The target is a YdhG-like domain-containing protein from a candidate bacterial phylum; the sequence here may cover just one domain.

Target sequence: MKSPWYEYLNKLDKEKRDIVVTILAIAKKHTLEPEETMSYGVPTLKSNGNYIIAVAAHKNHVGVYPFGEAPIIAVKHMLGDVKTSKGTICFPYNALPTEEQLAAIVAFNLNR

Starting minibinder, 71 residues: MNEILFEIYEKASDIFEIDPDMDKEIRKQLKTVKTKKQAKKFLKEFLIMFPSSKEDQEKVKKIVKKAIKNN

Predicted complex (target, then binder):
């Protein structure tokens, strides 16, 4: 059975595809009752109808979209110099998100 | 109708400070919106994906409500 992420992932070059697959796999491992979906063309995880995390590979960074400013504020102490905005965490390809960071984002959104 | 939806999105995008790469992707999705029902769903999901302060959300909801009323 085909994941809804398949078409997005296949359009990526191999290096970026491997990165996004790894990040999504780690996030999914920490997501209770995960549901794979798409939001605005971006691979997305839901849990029990709640949006948890979306991940996109861009030219110069990986965008992590945790569905709100609150989860970004909650994990900002773990992000160092990683650039953030109201709804985006921009991880450079030389400093990809760690499992600890991904788990914290997922945990915040699961307990929201 | 489509011009109004793009105008609404541009105002919402400013309020939520949408990154340029997501802006490009969202604009692609906007081109597929053809009905009022689809437009309401699109904007509802936008507020779900890019929620910010309650104040910012209310600004966007007012913009959406005005656009729906006028069409």
């Amino acid at each position: 059975m085909k994941s809804p992420w398949y078409e997005y992932l296949n359009k990526l070059d191999k290096e970026k595809r491997d990165i996004v697959v790894t990040i999504l796999a780690i996030a999914k491992k920490h997501t209770l009752e995960p549901e794979e979906t798409m939001s605005y063309g971006v691979p997305t995880l839901k849990s029990n109808g709640n949006y948890i995390i979306a991940v996109a590979a861009h030219k110069n960074h990986v965008g992590v979209y945790p569905f709100g400013e609150a989860p970004i504020i909650a994990v900002k102490h773990m992000l160092g110099d990683v650039k953030t905005s109201k709804g985006t965490i921009c991880f450079p390809y030389n400093a990809l998100p760690t499992e600890e960071q991904l788990a914290a984002i997922v945990a915040f959104n699961l307990n929201r | 109708m489509n011009e109004i939806l793009f105008e609404i999105y541009e105002k919402a995008s400013d309020i939520f400070e949408i990154d340029p790469d997501m802006d490009k992707e969202i604009r692609k999705q906007l081109k597929t919106v053809k009905t009022k029902k689809q437009a309401k769903k699109f904007l509802k999901e936008f507020l779900i994906m890019f929620p910010s302060s309650k104040e910012d959300q209310e600004k966007v909801k007012k913009i959406v409500k005005k656009a729906i009323k006028n069409n």

The target site combines strand residues, including S39, V42, Y51, Y65 and T88, with loop residues such as Y40, H58, F67 and K86. The binder meets it mainly through helices 2 and 3 and neighbouring loops. All structures and binding outcomes here are computed, not measured. Each mutant carries swaps in the binder and is compared with its parent, the best design so far.

## Mutant 1: E25Y/Q29H

E25Y/Q29H is predicted to be a neutral change. On helix 2, E25 rests against target G41; the tyrosine hydrogen-bonds to that backbone and also reaches target Y8, V42 and H58. H29 keeps the glutamine's contact with target Y40. Binder M22 loses target V42, so the larger ring may just redistribute packing. The parent stays.

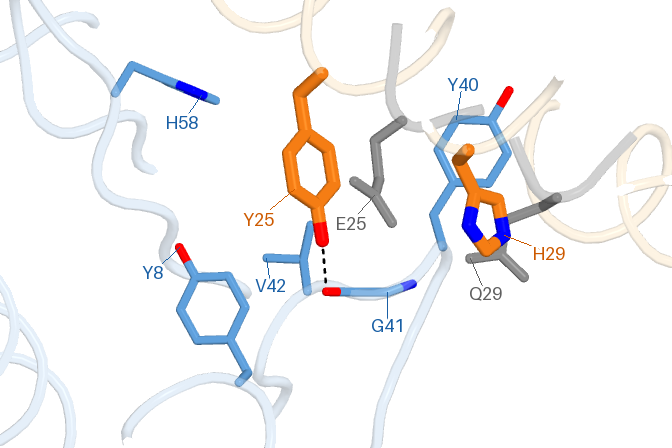
E25Y/Q29H beside target Y8, Y40, G41, V42 and H58, with old side chains gray, new ones orange and target residues blue. The close-ups each come from a single predicted structure, whose polar contacts are dashed; the discussion ignores those that don't recur across predictions.

## Mutant 2: E17Q/D19N

E17Q/D19N underperforms the parent in the prediction and is dropped. In the parent's loop, E17 lies against target K86, and D19 hydrogen-bonds to target Y65 and T88. The mutant cannot be placed reliably. Both acids become amides, so lost charge or weaker hydrogen bonding could be responsible.

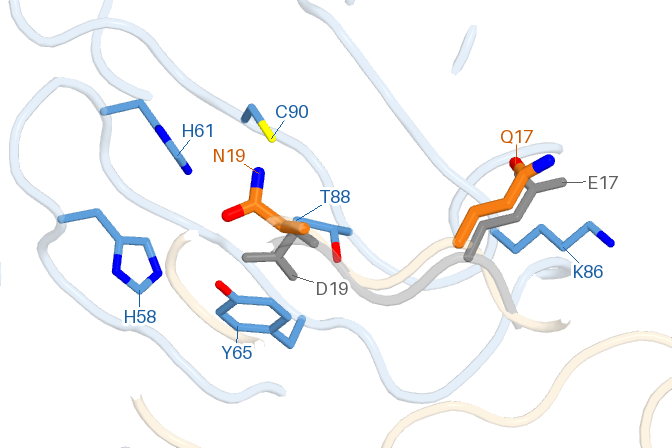
E17Q/D19N with target Y65, K86 and T88.

## Mutant 3: Q29E/F50W

With Q29E/F50W, predicted affinity holds steady. E29 still lies against target Y40 and adds a hydrogen bond to its backbone. On helix 3, W50 reaches target G87, where F50 had no consistent partner. Binder M49 loses target Y65, perhaps offsetting those gains, and neither swap is kept.

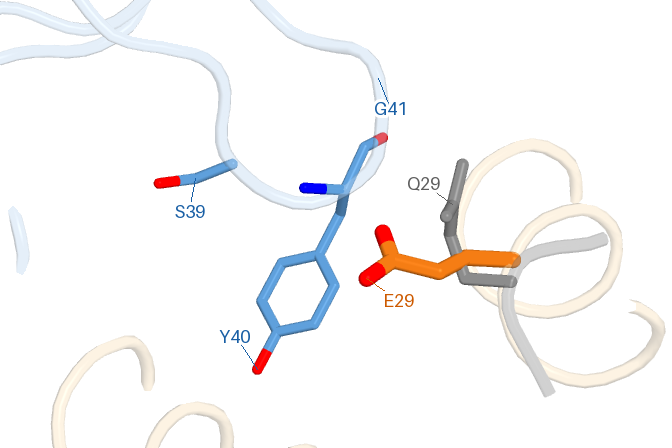
Q29E beside target S39, Y40 and G41.

## Mutant 4: Q29Y

For Q29Y, computed affinity comes out flat. The tyrosine sits against target Y40, as the glutamine did. Around that target residue, binder E45 gains a backbone hydrogen bond, F42 loses one and I26 loses its packing. This looks like an even exchange, and the parent stands.

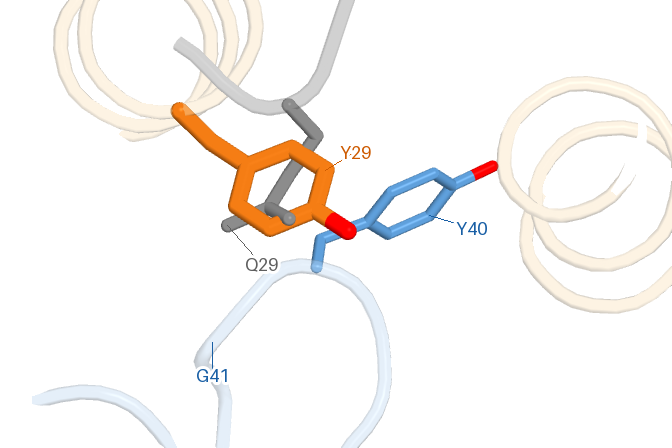
Q29Y next to target Y40 and G41.

## Mutant 5: Q29L/S52E

Relative to the parent, Q29L/S52E is expected to bind worse and is set aside. Q29 contacts target Y40, while loop residue S52 grazes target E69 and K86. A glutamate there might be repelled by E69, but there is no dependable model of the mutant, and the leucine could also contribute.

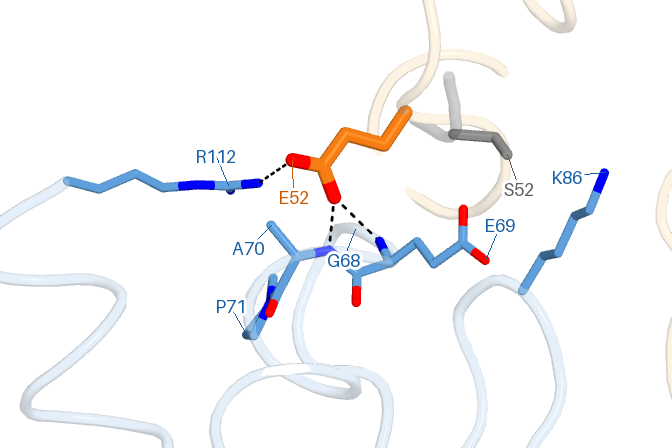
S52E near target G68, E69 and K86.

## Mutant 6: M22I/P51Q

M22I/P51Q moves predicted binding in neither direction. On helix 2, M22 spans target Y40, V42 and Y65; the shorter, branched isoleucine keeps only Y65. In the loop, Q51 exchanges the proline's packing against target F67 and G68 for a main-chain hydrogen bond with E69. The effects may cancel, and the parent remains.

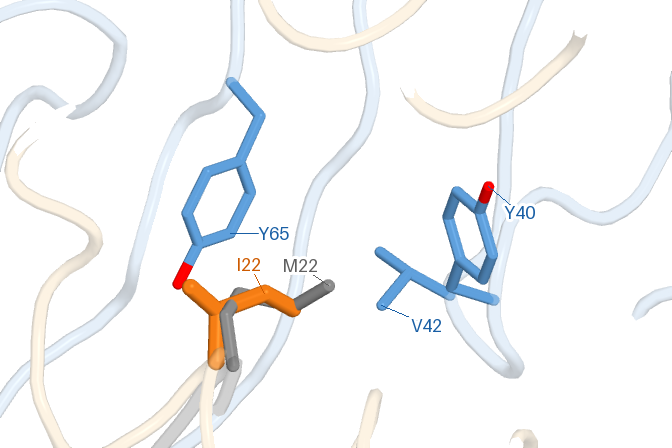
M22I with target Y40, V42 and Y65.

## Mutant 7: E25Q

E25Q is probably neutral, by the prediction, and is not retained. The glutamine trades contact with target G41 for packing against V42 and a hydrogen bond to the Y40 backbone. An exposed hydrogen bond competes with water, which may be why this one buys so little.

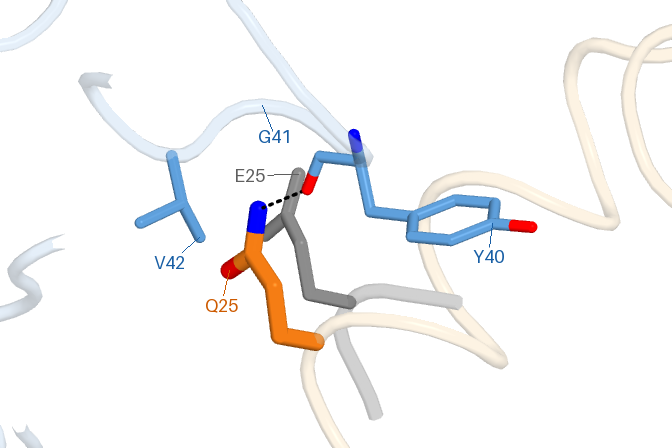
E25Q beside target Y40, G41 and V42.

## Mutant 8: D19N/I48T

D19N/I48T falls short of the parent in modelled binding and is discarded. The parent's D19 bonds to the hydroxyls of target Y65 and T88, and I48 on helix 3 leans on target Y51. No reliable pose emerges for the mutant. A second loss involving D19N suggests the carboxylate matters, although threonine could also weaken the packing at 48.

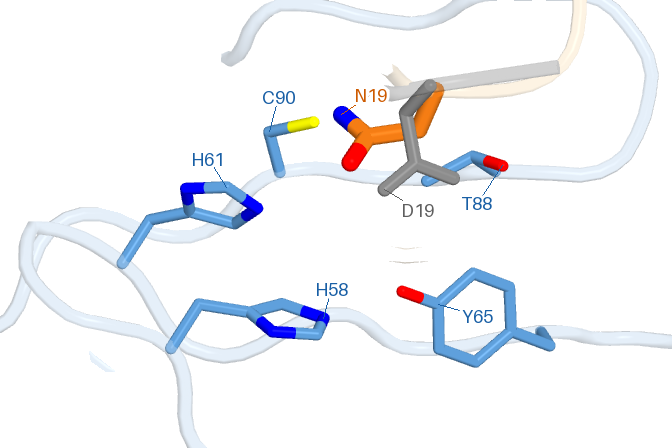
D19N among target H58, H61, Y65 and T88.

## Mutant 9: F42W/E45D

After F42W/E45D, expected affinity is about the same, so the parent stays. On helix 3, W42 both packs against and hydrogen-bonds to target Y40, much as F42 did, while either acid at 45 only brushes it. Binder I48, M49 and F50 pick up target F67, V42 and Y65 respectively, but F46 loses its backbone bond to Y40.

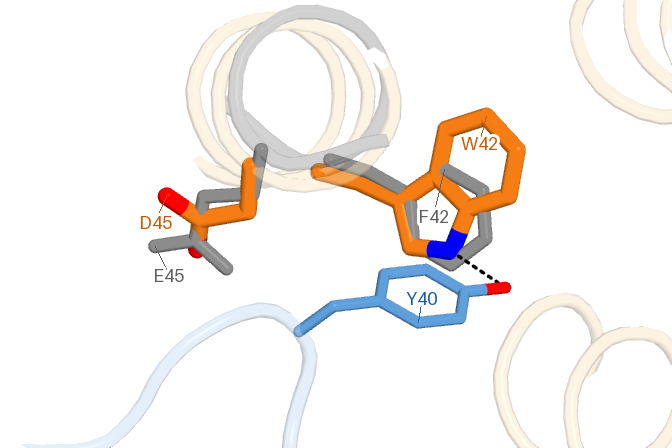
F42W/E45D at target Y40, with the old binder laid onto the new pose.

## Mutant 10: Q29Y/E45L

For Q29Y/E45L, computed affinity is up, and this becomes the parent. Position 29 stays against target Y40. Where E45 only skimmed that residue, L45 nestles among target S39, Y40, Y51 and F67, and binder I48 gains F67 too. Q29Y alone was neutral, so the leucine makes the difference in this background, probably because an aromatic patch suits a hydrocarbon better than a charge.

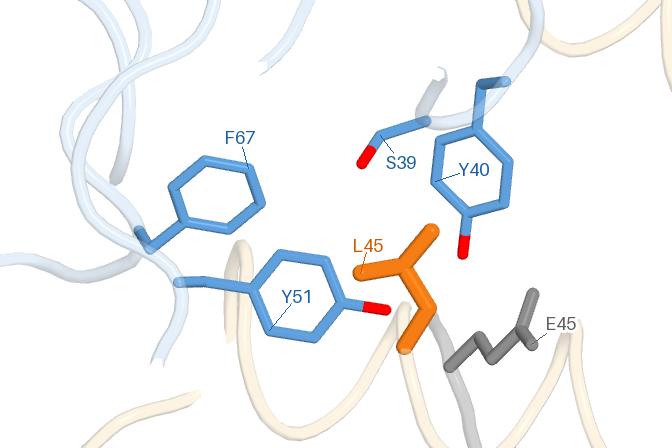
E45L with target S39, Y40, Y51 and F67.

## Mutant 11: L45E/Q57A

Compared with the parent, L45E/Q57A is predicted to bind less well and is dropped. The restored glutamate touches target Y40 but gives up S39, Y51 and F67, and binder I48 loses F67. New contacts elsewhere, including a hydrogen bond from binder D21 to target H61, do not compensate. Position 57 on helix 4 has no consistent target contact either way, which points to the lost leucine.

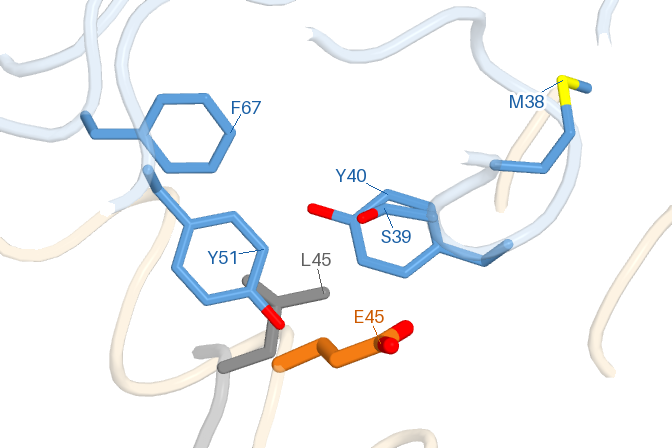
L45E beside target S39, Y40, Y51 and F67.

## Mutant 12: E25T/I48F

E25T/I48F sends predicted binding downward and is not kept. In this parent E25 only grazes target Y40, whereas I48 fits against target Y51 and F67. A phenyl ring may be too bulky there, or threonine may unsettle helix 2; with no trustworthy pose, the cause stays open.

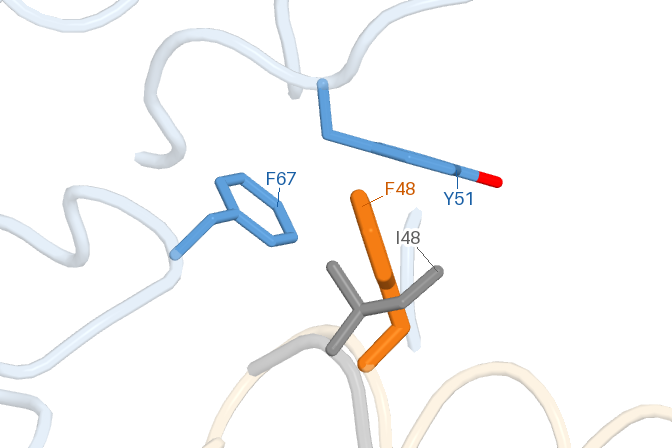
I48F next to target Y51 and F67.

## Mutant 13: M22E/F42M

M22E/F42M is predicted to be a far worse binder and is discarded. The parent's M22 covers target Y40, V42 and Y65, and F42 packs and makes a backbone hydrogen bond at Y40. The mutant's placement is uncertain. Burying a charge at 22 is plausibly costly, but losing the ring at 42 may share the blame.

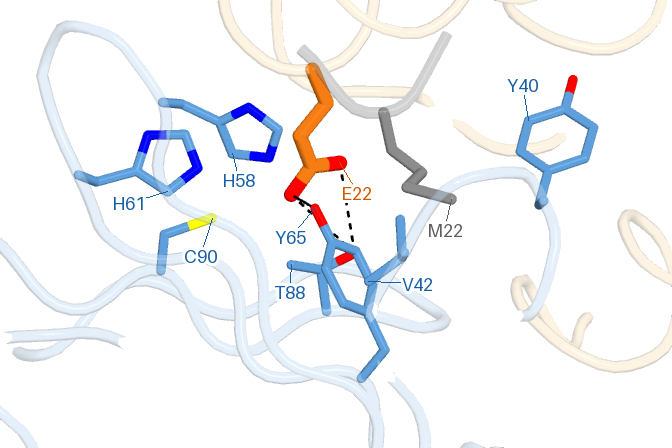
M22E among target Y40, V42, Y65 and their neighbours.

## Mutant 14: F16S/E17N

F16S/E17N roughly matches the parent in the prediction and does not replace it. On helix 1, position 16 skims target K86 with either side chain, and N17 loses the glutamate's faint contact with target S85. Binder F50 gains target Y40 as L45 loses F67. Both swapped positions appear peripheral.

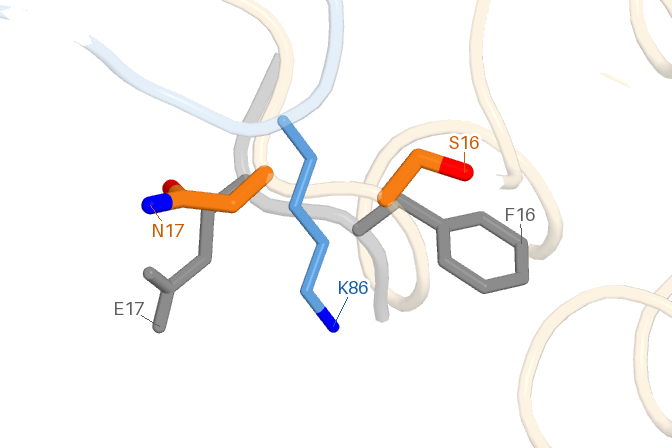
F16S/E17N near target K86.

## Mutant 15: P51G

With P51G, predicted affinity rises sharply, giving a new parent. By now P51 has no consistent target contact, and neither does the glycine; binder L45 even loses target F67. The contacts do not explain the gain. Glycine may let the loop after helix 3 adopt a conformation that is harder for proline or glutamine.

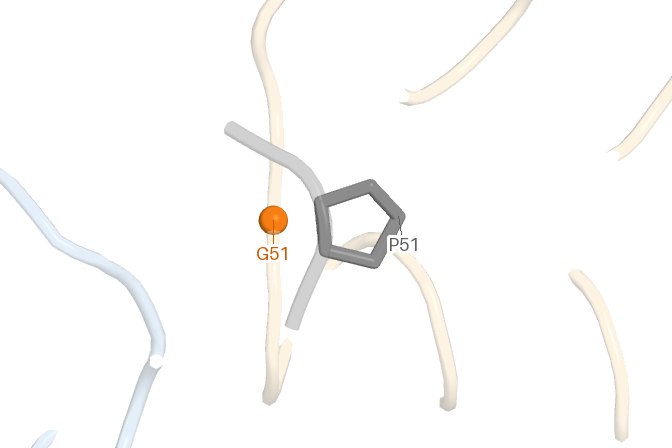
P51G in the binder, with no target residue close enough to draw.

## Mutant 16: I15V/E25V

Computed affinity goes up with I15V/E25V, and both swaps are carried forward. Position 15 on helix 1 has no stable target contact before or after. E25 brushed target Y40 and H58, and V25 adds only a light touch on V42. Removing a charge beside this largely nonpolar surface might help, but E25Q was neutral earlier, and the contacts single out neither swap.

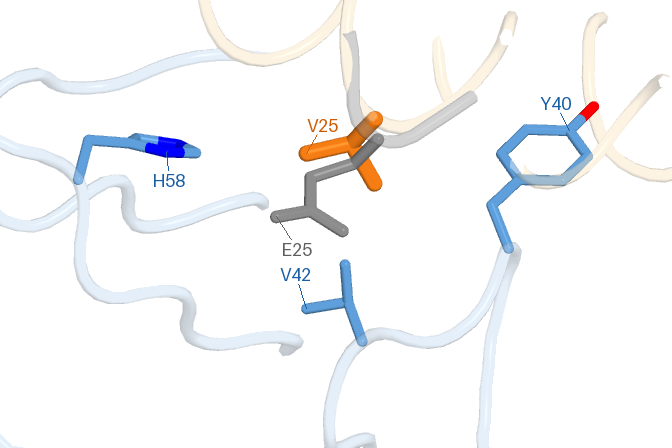
E25V near target Y40, V42 and H58.

## Mutant 17: F46L

Relative to the parent, F46L is expected to bind about equally and is not adopted. On helix 3, the leucine keeps the backbone hydrogen bond to target Y40 and adds packing there. Binder E17 gains a salt bridge to target K86 as F16 leaves it, and F50 reaches target Y65, all without a clear net benefit.

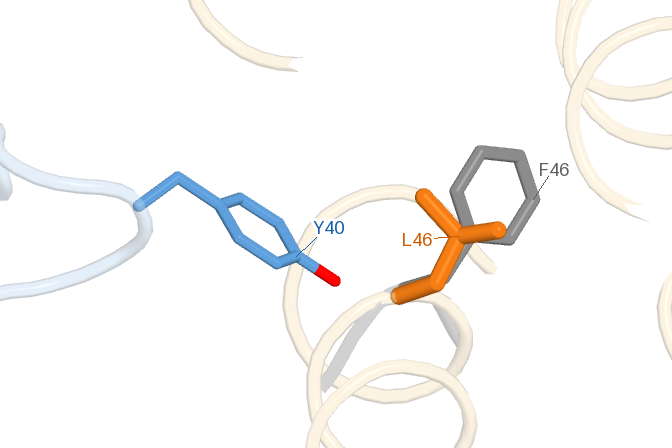
F46L beside target Y40.

## What this target wants

The best design is mutant 16, carrying I15V/E25V/Q29Y/E45L/P51G. It is predicted to bind far better than the start, with a confidently modelled interface.

Final sequence: MNEILFEIYEKASDVFEIDPDMDKVIRKYLKTVKTKKQAKKFLKLFLIMFGSSKEDQEKVKKIVKKAIKNN

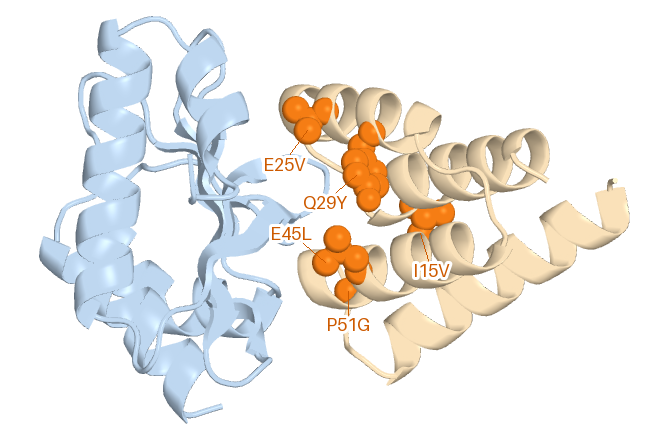
The final complex, with the target pale blue, the binder pale orange and side chains that differ from the start as orange spheres.

The predictions favor a hydrophobic face around target Y40 and its aromatic neighbours. Binder M22, I26, Y29, F42, L45 and M49 all meet Y40, with backbone hydrogen bonds at 42 and 46. L45 and I48 cover target Y51, while M49 reaches Y65 and F67 and bonds main chain to main chain with G68. Leucine over an acid at 45 is the clearest interface preference; a nonpolar residue at 22, an aromatic at 42 and isoleucine at 48 are inferred from paired swaps.

At the polar edge, the models keep binder D19 bonded to target T88 and D56 paired with target K86, although D56 was never varied. They strongly favor glycine at 51, and favor valines at 15 and 25 as a pair. They argue against acids at 45 and, less certainly, at 22 and 52, and against neutralizing D19. Extra hydrogen bonds from 25 or 29 bring no evident gain in predicted binding.